# Nanobody substitutions against a bacterial Fe2OG dioxygenase domain-containing protein

This site on a bacterial Fe2OG dioxygenase domain-containing protein posed a problem of mixed chemistry. Aromatic and aliphatic side chains lay beside glutamates, a lysine and exposed backbone, so a binder had to cover greasy surface while accommodating the polar groups around it. Structures and outcomes alike were computed, and each change in binding reflected a model's assessment of the interface rather than a measurement.

Target sequence: MQTPAIYLKPDFLPASDELFKRLKKEVIWDERMRARKTASFGVAYDYSQISYAETEMPEFLQVICKDIENELGFLPNNCLLNFYLDGHSSMGFHSDSTDELAEGSGVAIVSLGSLRHIAYRSKEDKNQEYFYPLPAGGLLYMSASIQEEWLHAIPKEPGAGERISLTFRKIVKKA

Starting nanobody: QVQLQESGGGLVQAGGSLRLSCAASGNIRRLALMGWYRQAPGKEREFVAAIGRSGSANYADSVKGRFTISRDNAKNTVYLQMNSLKPEDTAVYYCASGGWDYWGQGTQVTVSS

The predicted pose of the binder on its target:
């Protein structure tokens, strides 16, 4: 039985604490979701039944996009931010749509702030679950093919502090 | 686009070692994230290891501590050092790249007891 095909680099962004403080202070957060605050930059993207209009990607995020391209081989053009205020803030099990992802790309997640875990649950066998740490400054990449076989979540985690995730994608709109 | 060619497979006794190579050519952006998968007879293809351009790597639980993925960016070559081999490691091993859009032809590894 397979494990989810992910790639982890825990020391991807060494100055992550400064970026966390900057984003917490400077981002204009969307509060339409109950479980967490959000913001989106770059090419327009619909996620969790919310439409995010195109917004210019700030230079400090563009630098991270280039670092992702150097490490993973695709240059993101969208970044969806999720701000988890504490361990009660969560993201339930789901799969992402892959219809708008560029060929040869997937989802790259850079984590800031408090350590949380991502959970993967097999669609074929609900007893198959795997947990991976998401430390500050770490990168997680999940391939597009994961979405066919796995659900993923950020479970509630009592005692956890504030976390911001930077979820990078390369979006290609269909003609 | 991308061409991937595996080599280094063969027959080895349990407890032995093999080193697989994957020579890659083509679009260097598509050669940043590289990996190894394997497929045993009658089973689905499964993840073994992945490595980013930085050399940072991660592994399936079944091979942690026994297998090491590495790369030589100057040669566009990825390696899988397989130690302490077990009969259950018997499979065709495939090199993959580009978010797993590109695959090699595979190299057979057979581990006898």
């Amino acid at each position: 039985m397979q494990t989810p095909a992910i790639y982890l680099k825990p020391d991807f962004l060494p100055a992550s604490d400064e970026l966390f403080k900057r984003l917490k202070k400077e981002v204009i957060w969307d509060e339409r979701m109950r479980a967490r605050k959000t913001a989106s930059f770059g090419v327009a993207y619909d996620y969790s039944q919310i439409s995010y209009a195109e917004t210019e990607m700030p230079e400090f995020l563009q630098v991270i996009c280039k670092d992702i391209e150097n490490e993973l081989g695709f240059l993101p053009n969208n970044c969806l931010l999720n701000f988890y205020l504490d361990g009660h803030s969560s993201m339930g099990f789901h799969s992402d749509s892959t219809d708008e992802l560029a060929e040869g790309s997937g989802v790259a997640i850079v984590s800031l702030g408090s350590l949380r875990h991502i959970a993967y649950r097999s669609k074929e066998d609900k007893n198959q679950e795997y947990f991976y740490p998401l430390p500050a400054g770490g990168l997680l990449y999940m391939s597009a093919s994961i979405q066919e076989e796995w659900l993923h979540a950020i479970p509630k985690e009592p005692g956890a502090g504030e976390r911001i995730s930077l979820t990078f994608r390369k979006i290609v709109k269909k003609a | 686009q991308v061409q991937l060619q595996e080599s280094g497979g063969g027959l080895v006794q349990a407890g032995g070692s093999l080193r697989l190579s994957c020579a890659a050519s083509g679009n260097i952006r598509r050669l940043a994230l590289m990996g190894w998968y394997r497929q045993a007879p009658g089973k689905e293809r499964e993840f073994v290891a992945a490595i980013g351009r930085s050399g940072s790597a991660n592994y399936a639980d079944s091979v942690k501590g026994r297998f090491t993925i590495s790369r030589d960016n100057a040669k566009n070559t990825v390696y899988l050092q397989m130690n302490s081999l077990k009969p259950e490691d018997t499979a065709v091993y495939y090199c993959a790249s580009g978010g797993w859009d590109y695959w090699g032809q595979g190299t057979q590894v057979t581990v006898s007891s």

Residues were numbered sequentially along each chain, without an antibody numbering scheme. Each variant was made from, and compared with, the best design so far, called the baseline.

## L33N

Predicted binding under L33N was severely impaired. In CDR1, the binder's Leu33 had packed against target Tyr7, Leu72 and Tyr141, whereas the asparagine variant could not be docked reliably. A polar amide was probably a poor substitute for leucine among these largely hydrophobic neighbours.

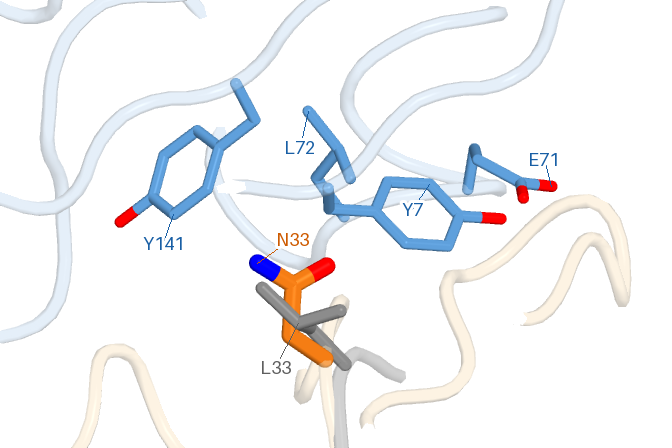
L33N laid onto the earlier pose near target Tyr7, Glu71, Leu72 and Tyr141, with the old side chain in gray, the new one in orange and target residues in blue. In every panel, a dashed line is a polar contact in that particular model; the description keeps to bonds found in a majority of the models.

## L33D

As a result of L33D, predicted affinity fell steeply. Leucine's packing against the same target residues again gave way to an uncertain pose. Aspartate is close to leucine in size, but burying its charge would be costly, especially near target Glu71. Leu33 stayed in the binder.

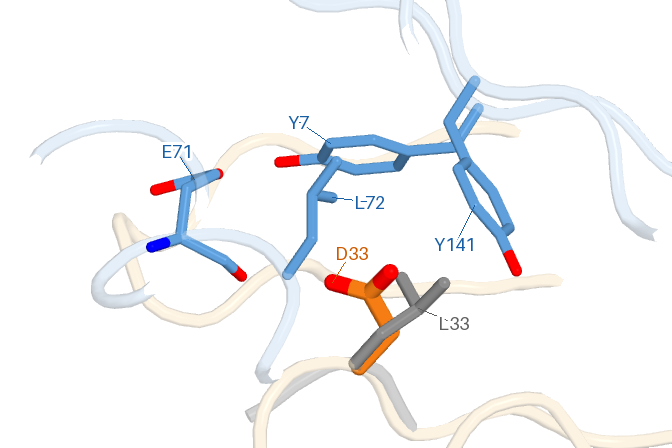
L33D laid onto the earlier pose, with target Tyr7, Glu71, Leu72 and Tyr141.

## S54T

Compared with the baseline, S54T produced tighter modelled binding. The binder's Ser54, in CDR2, had hydrogen-bonded to target Glu71 through both side chain and backbone. Threonine instead packed against target Asn70, perhaps helped by its extra methyl group. Framework Glu44 also gained contacts with target Thr3 and Tyr130, so the benefit may not have been purely local. S54T was carried forward.

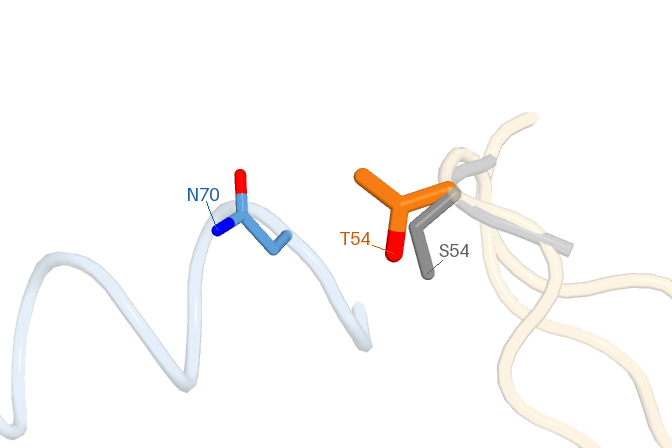
S54T beside target Asn70, with the old binder laid onto the new pose.

## S56A

The S56A variant was predicted to bind less strongly than the baseline. The binder's Ser56, also in CDR2, had formed a hydrogen bond with target Lys9. Alanine kept no consistent contact, and nearby Thr54 lost its packing on target Asn70. The hydroxyl seemed to help hold this loop against the target, and serine was retained.

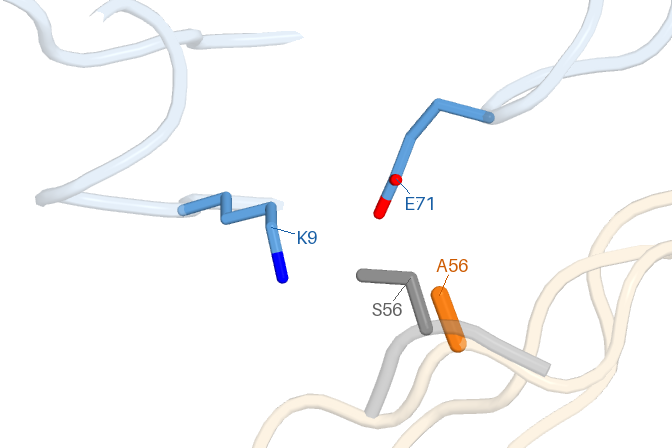
S56A with target Lys9 and Glu71.

## W100Y

Modelled binding under W100Y was impaired. In CDR3, the binder's Trp100 had lain against target Ala5, Ile6 and Tyr7 and hydrogen-bonded to the Ile6 backbone. Tyrosine packed on target Ser143 instead, and the pose shifted. Binder Leu33 and Arg53 gained contacts, while framework Tyr37 and Glu44 lost some. The smaller ring apparently could not take over the indole's role, and nothing adequately replaced it. The baseline stood.

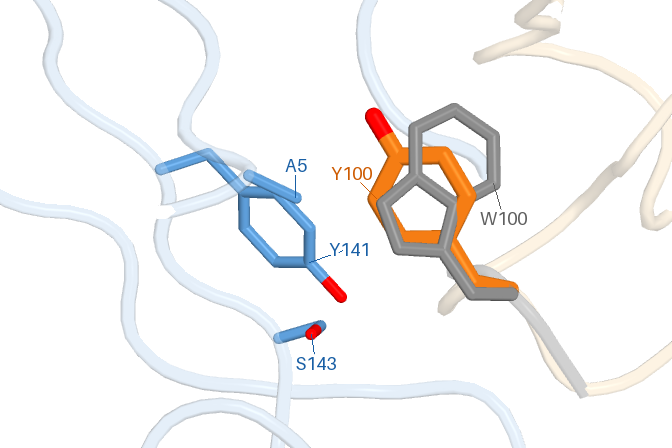
W100Y near target Ala5, Tyr141 and Ser143, with the old binder laid onto the new pose.

## A32M + L33V

With A32M + L33V, predicted affinity dropped sharply. In CDR1, Ala32 had only grazed target Glu71, Leu72 and Gly73, while Leu33 rested on target Tyr7 and Leu72. The variant had no dependable pose. Methionine may have crowded the end of the target helix, or valine may have been too short to fill leucine's place, but the effects could not be separated. Neither substitution was kept.

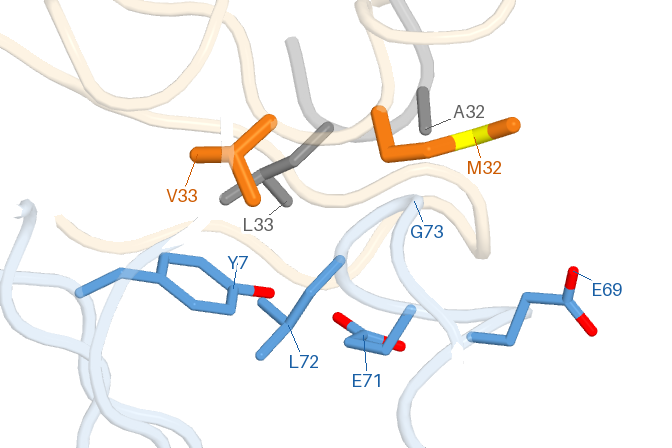
A32M + L33V with target Tyr7, Glu69, Glu71, Leu72 and Gly73.

## L33W + T54H

Relative to the baseline, L33W + T54H produced much looser predicted binding. The binder's Leu33 had packed on target Tyr7 and Leu72, and its Thr54 on target Asn70. With bulky rings at both positions, the model settled on no convincing arrangement. Crowding was plausible, though neither substitution could be blamed alone, and both were dropped.

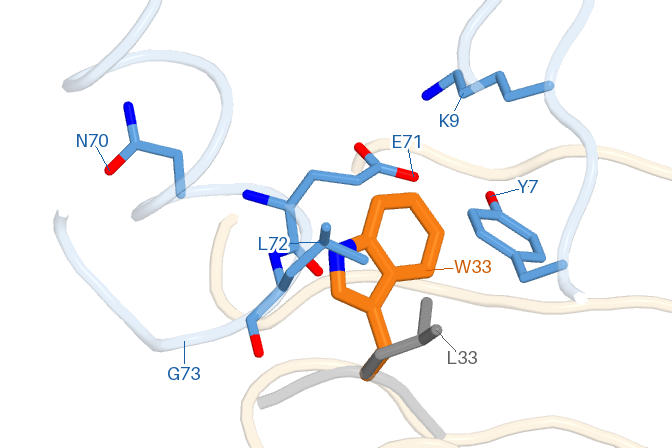
L33W laid onto the earlier pose, with target Tyr7, Lys9, Asn70, Glu71, Leu72 and Gly73.

## G52S

The G52S variant was predicted to bind more strongly than the baseline. Gly52 in CDR2 had made only marginal contact with target Asn70 and Glu71, whereas serine packed against Glu71. Binder Asn58 gained a hydrogen bond to target Tyr7, although Thr54 lost its packing on target Asn70. A small polar side chain probably filled spare room beside the acidic helix. G52S joined the baseline.

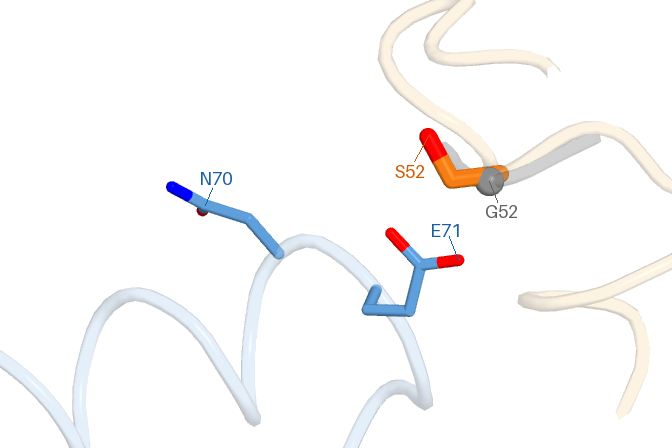
G52S with target Asn70 and Glu71.

## G99M

Computed binding under G99M was greatly impaired. Gly99 in CDR3 had sat at the edge of contact with target Ala5, Tyr141 and Ser143. Methionine packed on target Leu72 and Tyr141, while binder Asp101 lost its hydrogen bond to target Ser143. These changes did not readily explain so large a decline, though a long side chain next to the binder's Trp100 may have crowded the loop. The variant was set aside.

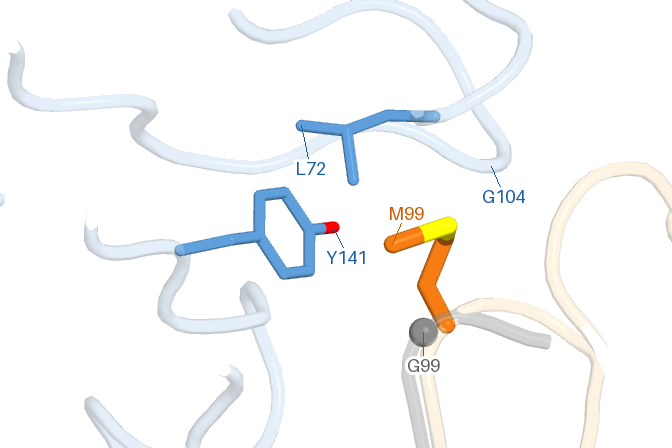
G99M with target Leu72, Gly104 and Tyr141.

## G99M + W100A

As a result of G99M + W100A, predicted affinity increased. Where glycine had hardly reached the target, Met99 now packed on target Ala5, Ile6, Tyr7 and Tyr141, taking over the surface that binder Trp100 had covered. Ala100 only brushed target Met1, Ala5 and Ser145. The pose shifted, with binder Arg30, Leu33 and Tyr37 gaining packing on target Glu103, Tyr141 and Met1, respectively. Tyr37 lost its hydrogen bond to the target Ile6 backbone, and binder Glu44 lost some packing.

Since G99M alone had fared so poorly, removing the tryptophan appeared to make room for methionine. W100A was not tested by itself, so its value without Met99 was unknown. Both substitutions were carried forward.

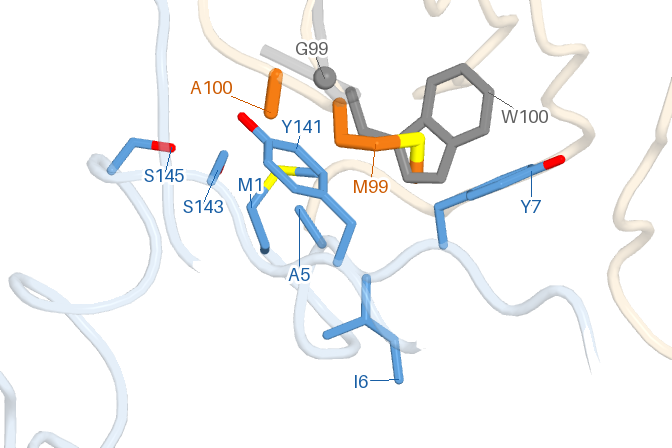
G99M + W100A with target Met1, Ala5, Ile6, Tyr7, Tyr141, Ser143 and Ser145.

## N58M

Against the baseline, N58M produced tighter predicted binding. Asn58 in CDR2 had packed on target Tyr7 and Leu8 and hydrogen-bonded to the Leu8 backbone. Methionine gave up that bond but kept the packing. A flexible nonpolar chain may have fitted this stretch of strand better, while costing less to remove from water than an amide. N58M entered the baseline.

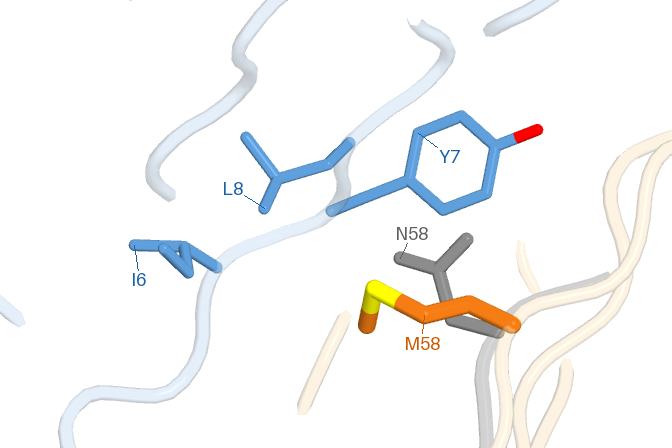
N58M with target Ile6, Tyr7 and Leu8.

## L33R

The L33R variant was predicted to bind far less strongly than the baseline. The binder left the pose in which Leu33 packed on target Tyr7, Leu72 and Tyr141. In a different one, Arg33 formed a salt bridge with target Glu129, packed on target Phe131 and lay near the like charge of target Arg121. The original hydrophobic patch probably could not accommodate a long, charged side chain. Leucine was kept.

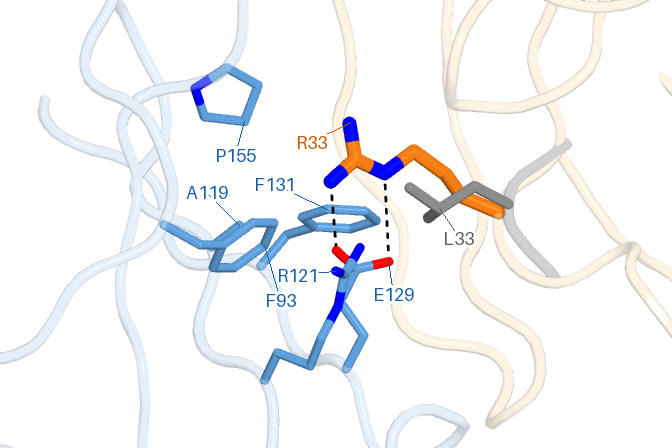
L33R near target Arg121, Glu129 and Phe131, with the old binder laid onto the new pose.

## R30L

Predicted binding under R30L was essentially preserved. Arg30 in CDR1 had packed on target Glu103 and Gly104, forming a salt bridge with Glu103 and a hydrogen bond to its backbone. Leucine kept only the packing on Gly104. The polar contacts seemed to bring little net benefit, perhaps because water competed for them. With no clear gain, arginine remained.

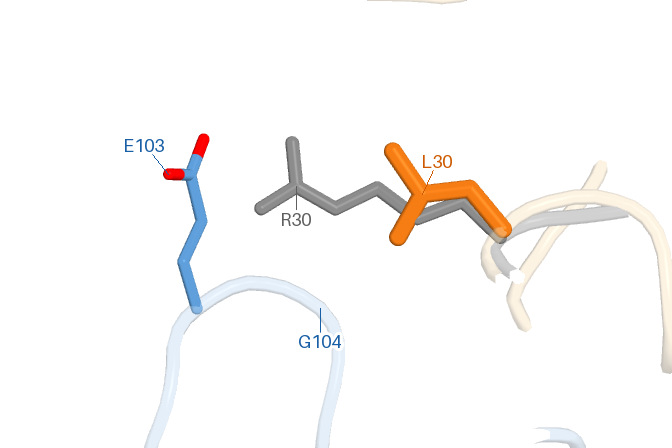
R30L with target Glu103 and Gly104.

## M99I + D101L

With M99I + D101L, modelled affinity decreased greatly. In CDR3, Met99 had spanned target Ala5, Ile6 and Tyr7, but isoleucine reached only Ala5. Binder Asp101 had hydrogen-bonded to target Ser145, while leucine packed on target Gly104. Binder Arg30 and Tyr37 also lost contacts, although Ser56 gained a hydrogen bond to target Lys9. Isoleucine's shorter reach, the loss of aspartate or both could have been responsible. Neither substitution was adopted.

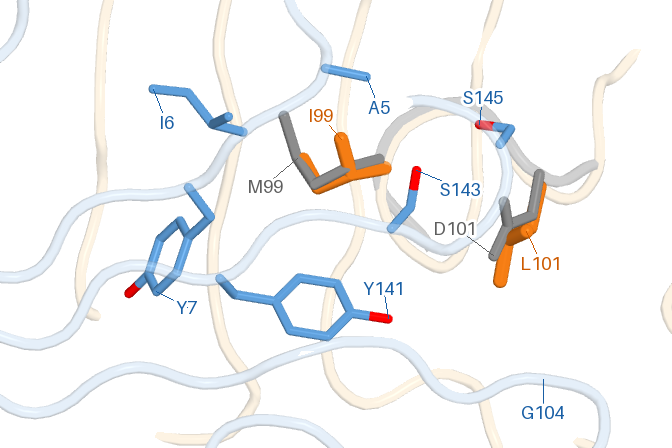
M99I + D101L with target Ala5, Ile6, Tyr7, Gly104, Tyr141, Ser143 and Ser145.

## R53G

Compared with the baseline, R53G produced roughly equivalent predicted binding. Arg53 in CDR2 had hydrogen-bonded to the backbone of target Glu69 and Asn70, whereas glycine made a backbone-to-backbone bond with target Glu71. Binder Thr54 and Ser56 gained hydrogen bonds to target Lys9, and Met99 gained packing on target Tyr141, while Ser56 lost its bonds to target Tyr7. These exchanges may have cancelled out, and the baseline was unchanged.

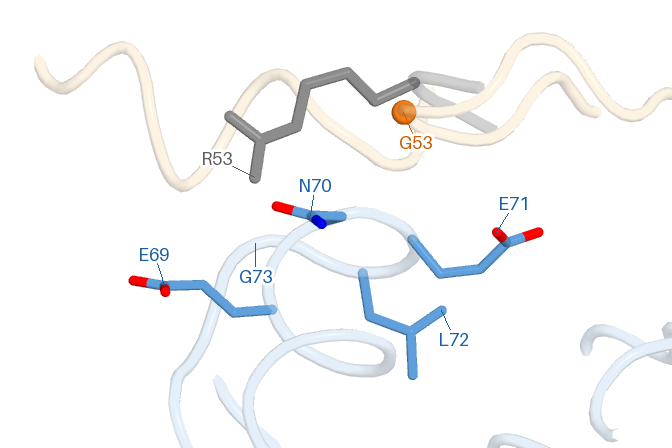
R53G with target Glu69, Asn70, Glu71, Leu72 and Gly73.

## M58F

The M58F variant was predicted to bind less strongly than the baseline. Phenylalanine kept the packing of binder Met58 on target Tyr7 and Leu8 and added Ile6, while binder Met99 gained contacts with target Tyr141 and Ser143. The contacts did not explain the decline, though a rigid ring may have fitted less comfortably than a flexible chain. Methionine stayed.

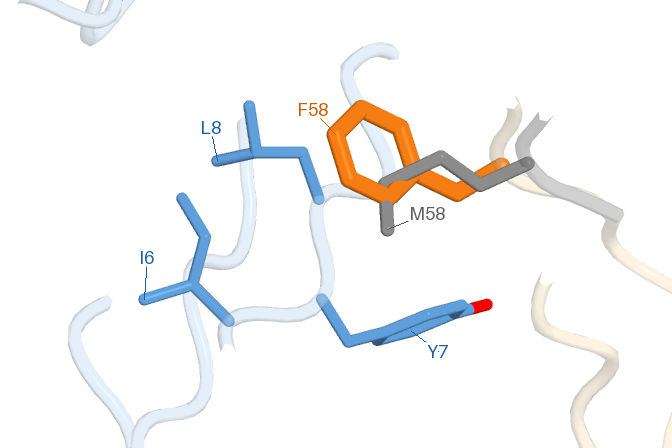
M58F with target Ile6, Tyr7 and Leu8.

## The resulting design

The best design carried G52S + S54T + N58M + G99M + W100A. It had a confidently modelled interface and was predicted to bind far better than the starting nanobody.

Final sequence: QVQLQESGGGLVQAGGSLRLSCAASGNIRRLALMGWYRQAPGKEREFVAAISRTGSAMYADSVKGRFTISRDNAKNTVYLQMNSLKPEDTAVYYCASGMADYWGQGTQVTVSS

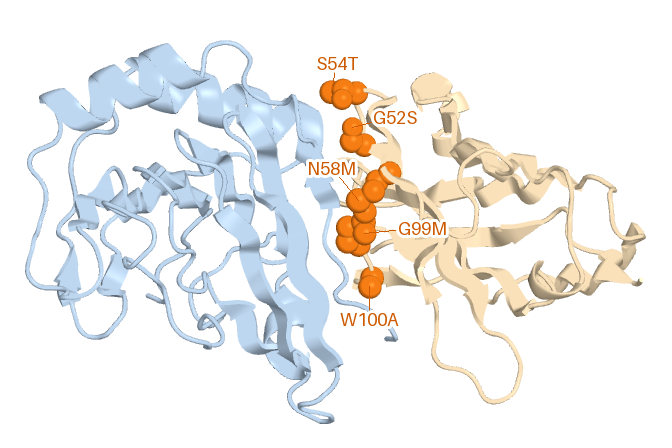
The whole final complex, with the target in pale blue, the binder in pale orange and the side chains that differ from the start as orange spheres.

## What the predictions favored

The predictions favored nonpolar packing around target Tyr7, supplied by binder Leu33, Met58 and Met99. Leu33 also reached target Leu72 and Tyr141, and every variant that replaced it fared much worse. Methionine was preferred to asparagine or phenylalanine at binder position 58. At position 99 it helped when paired with Ala100, but not beside Trp100.

Along the target's Asn70, Glu71 and Lys9, the model favored small hydroxyl-bearing residues in CDR2: Ser52, Thr54 and Ser56. Binder Arg30 and Arg53 could each be replaced with little predicted change. Asp101 hydrogen-bonded to target Ser145, and framework Tyr37, Glu44, Arg45 and Trp103 met the target's N-terminus, but none of these was tested alone.

The changes to avoid, on these predictions, were polar or charged residues at binder position 33, loss of the hydroxyl at 56, a phenyl ring at 58, tyrosine at 100 beside Gly99, and bulky side chains at both 99 and 100.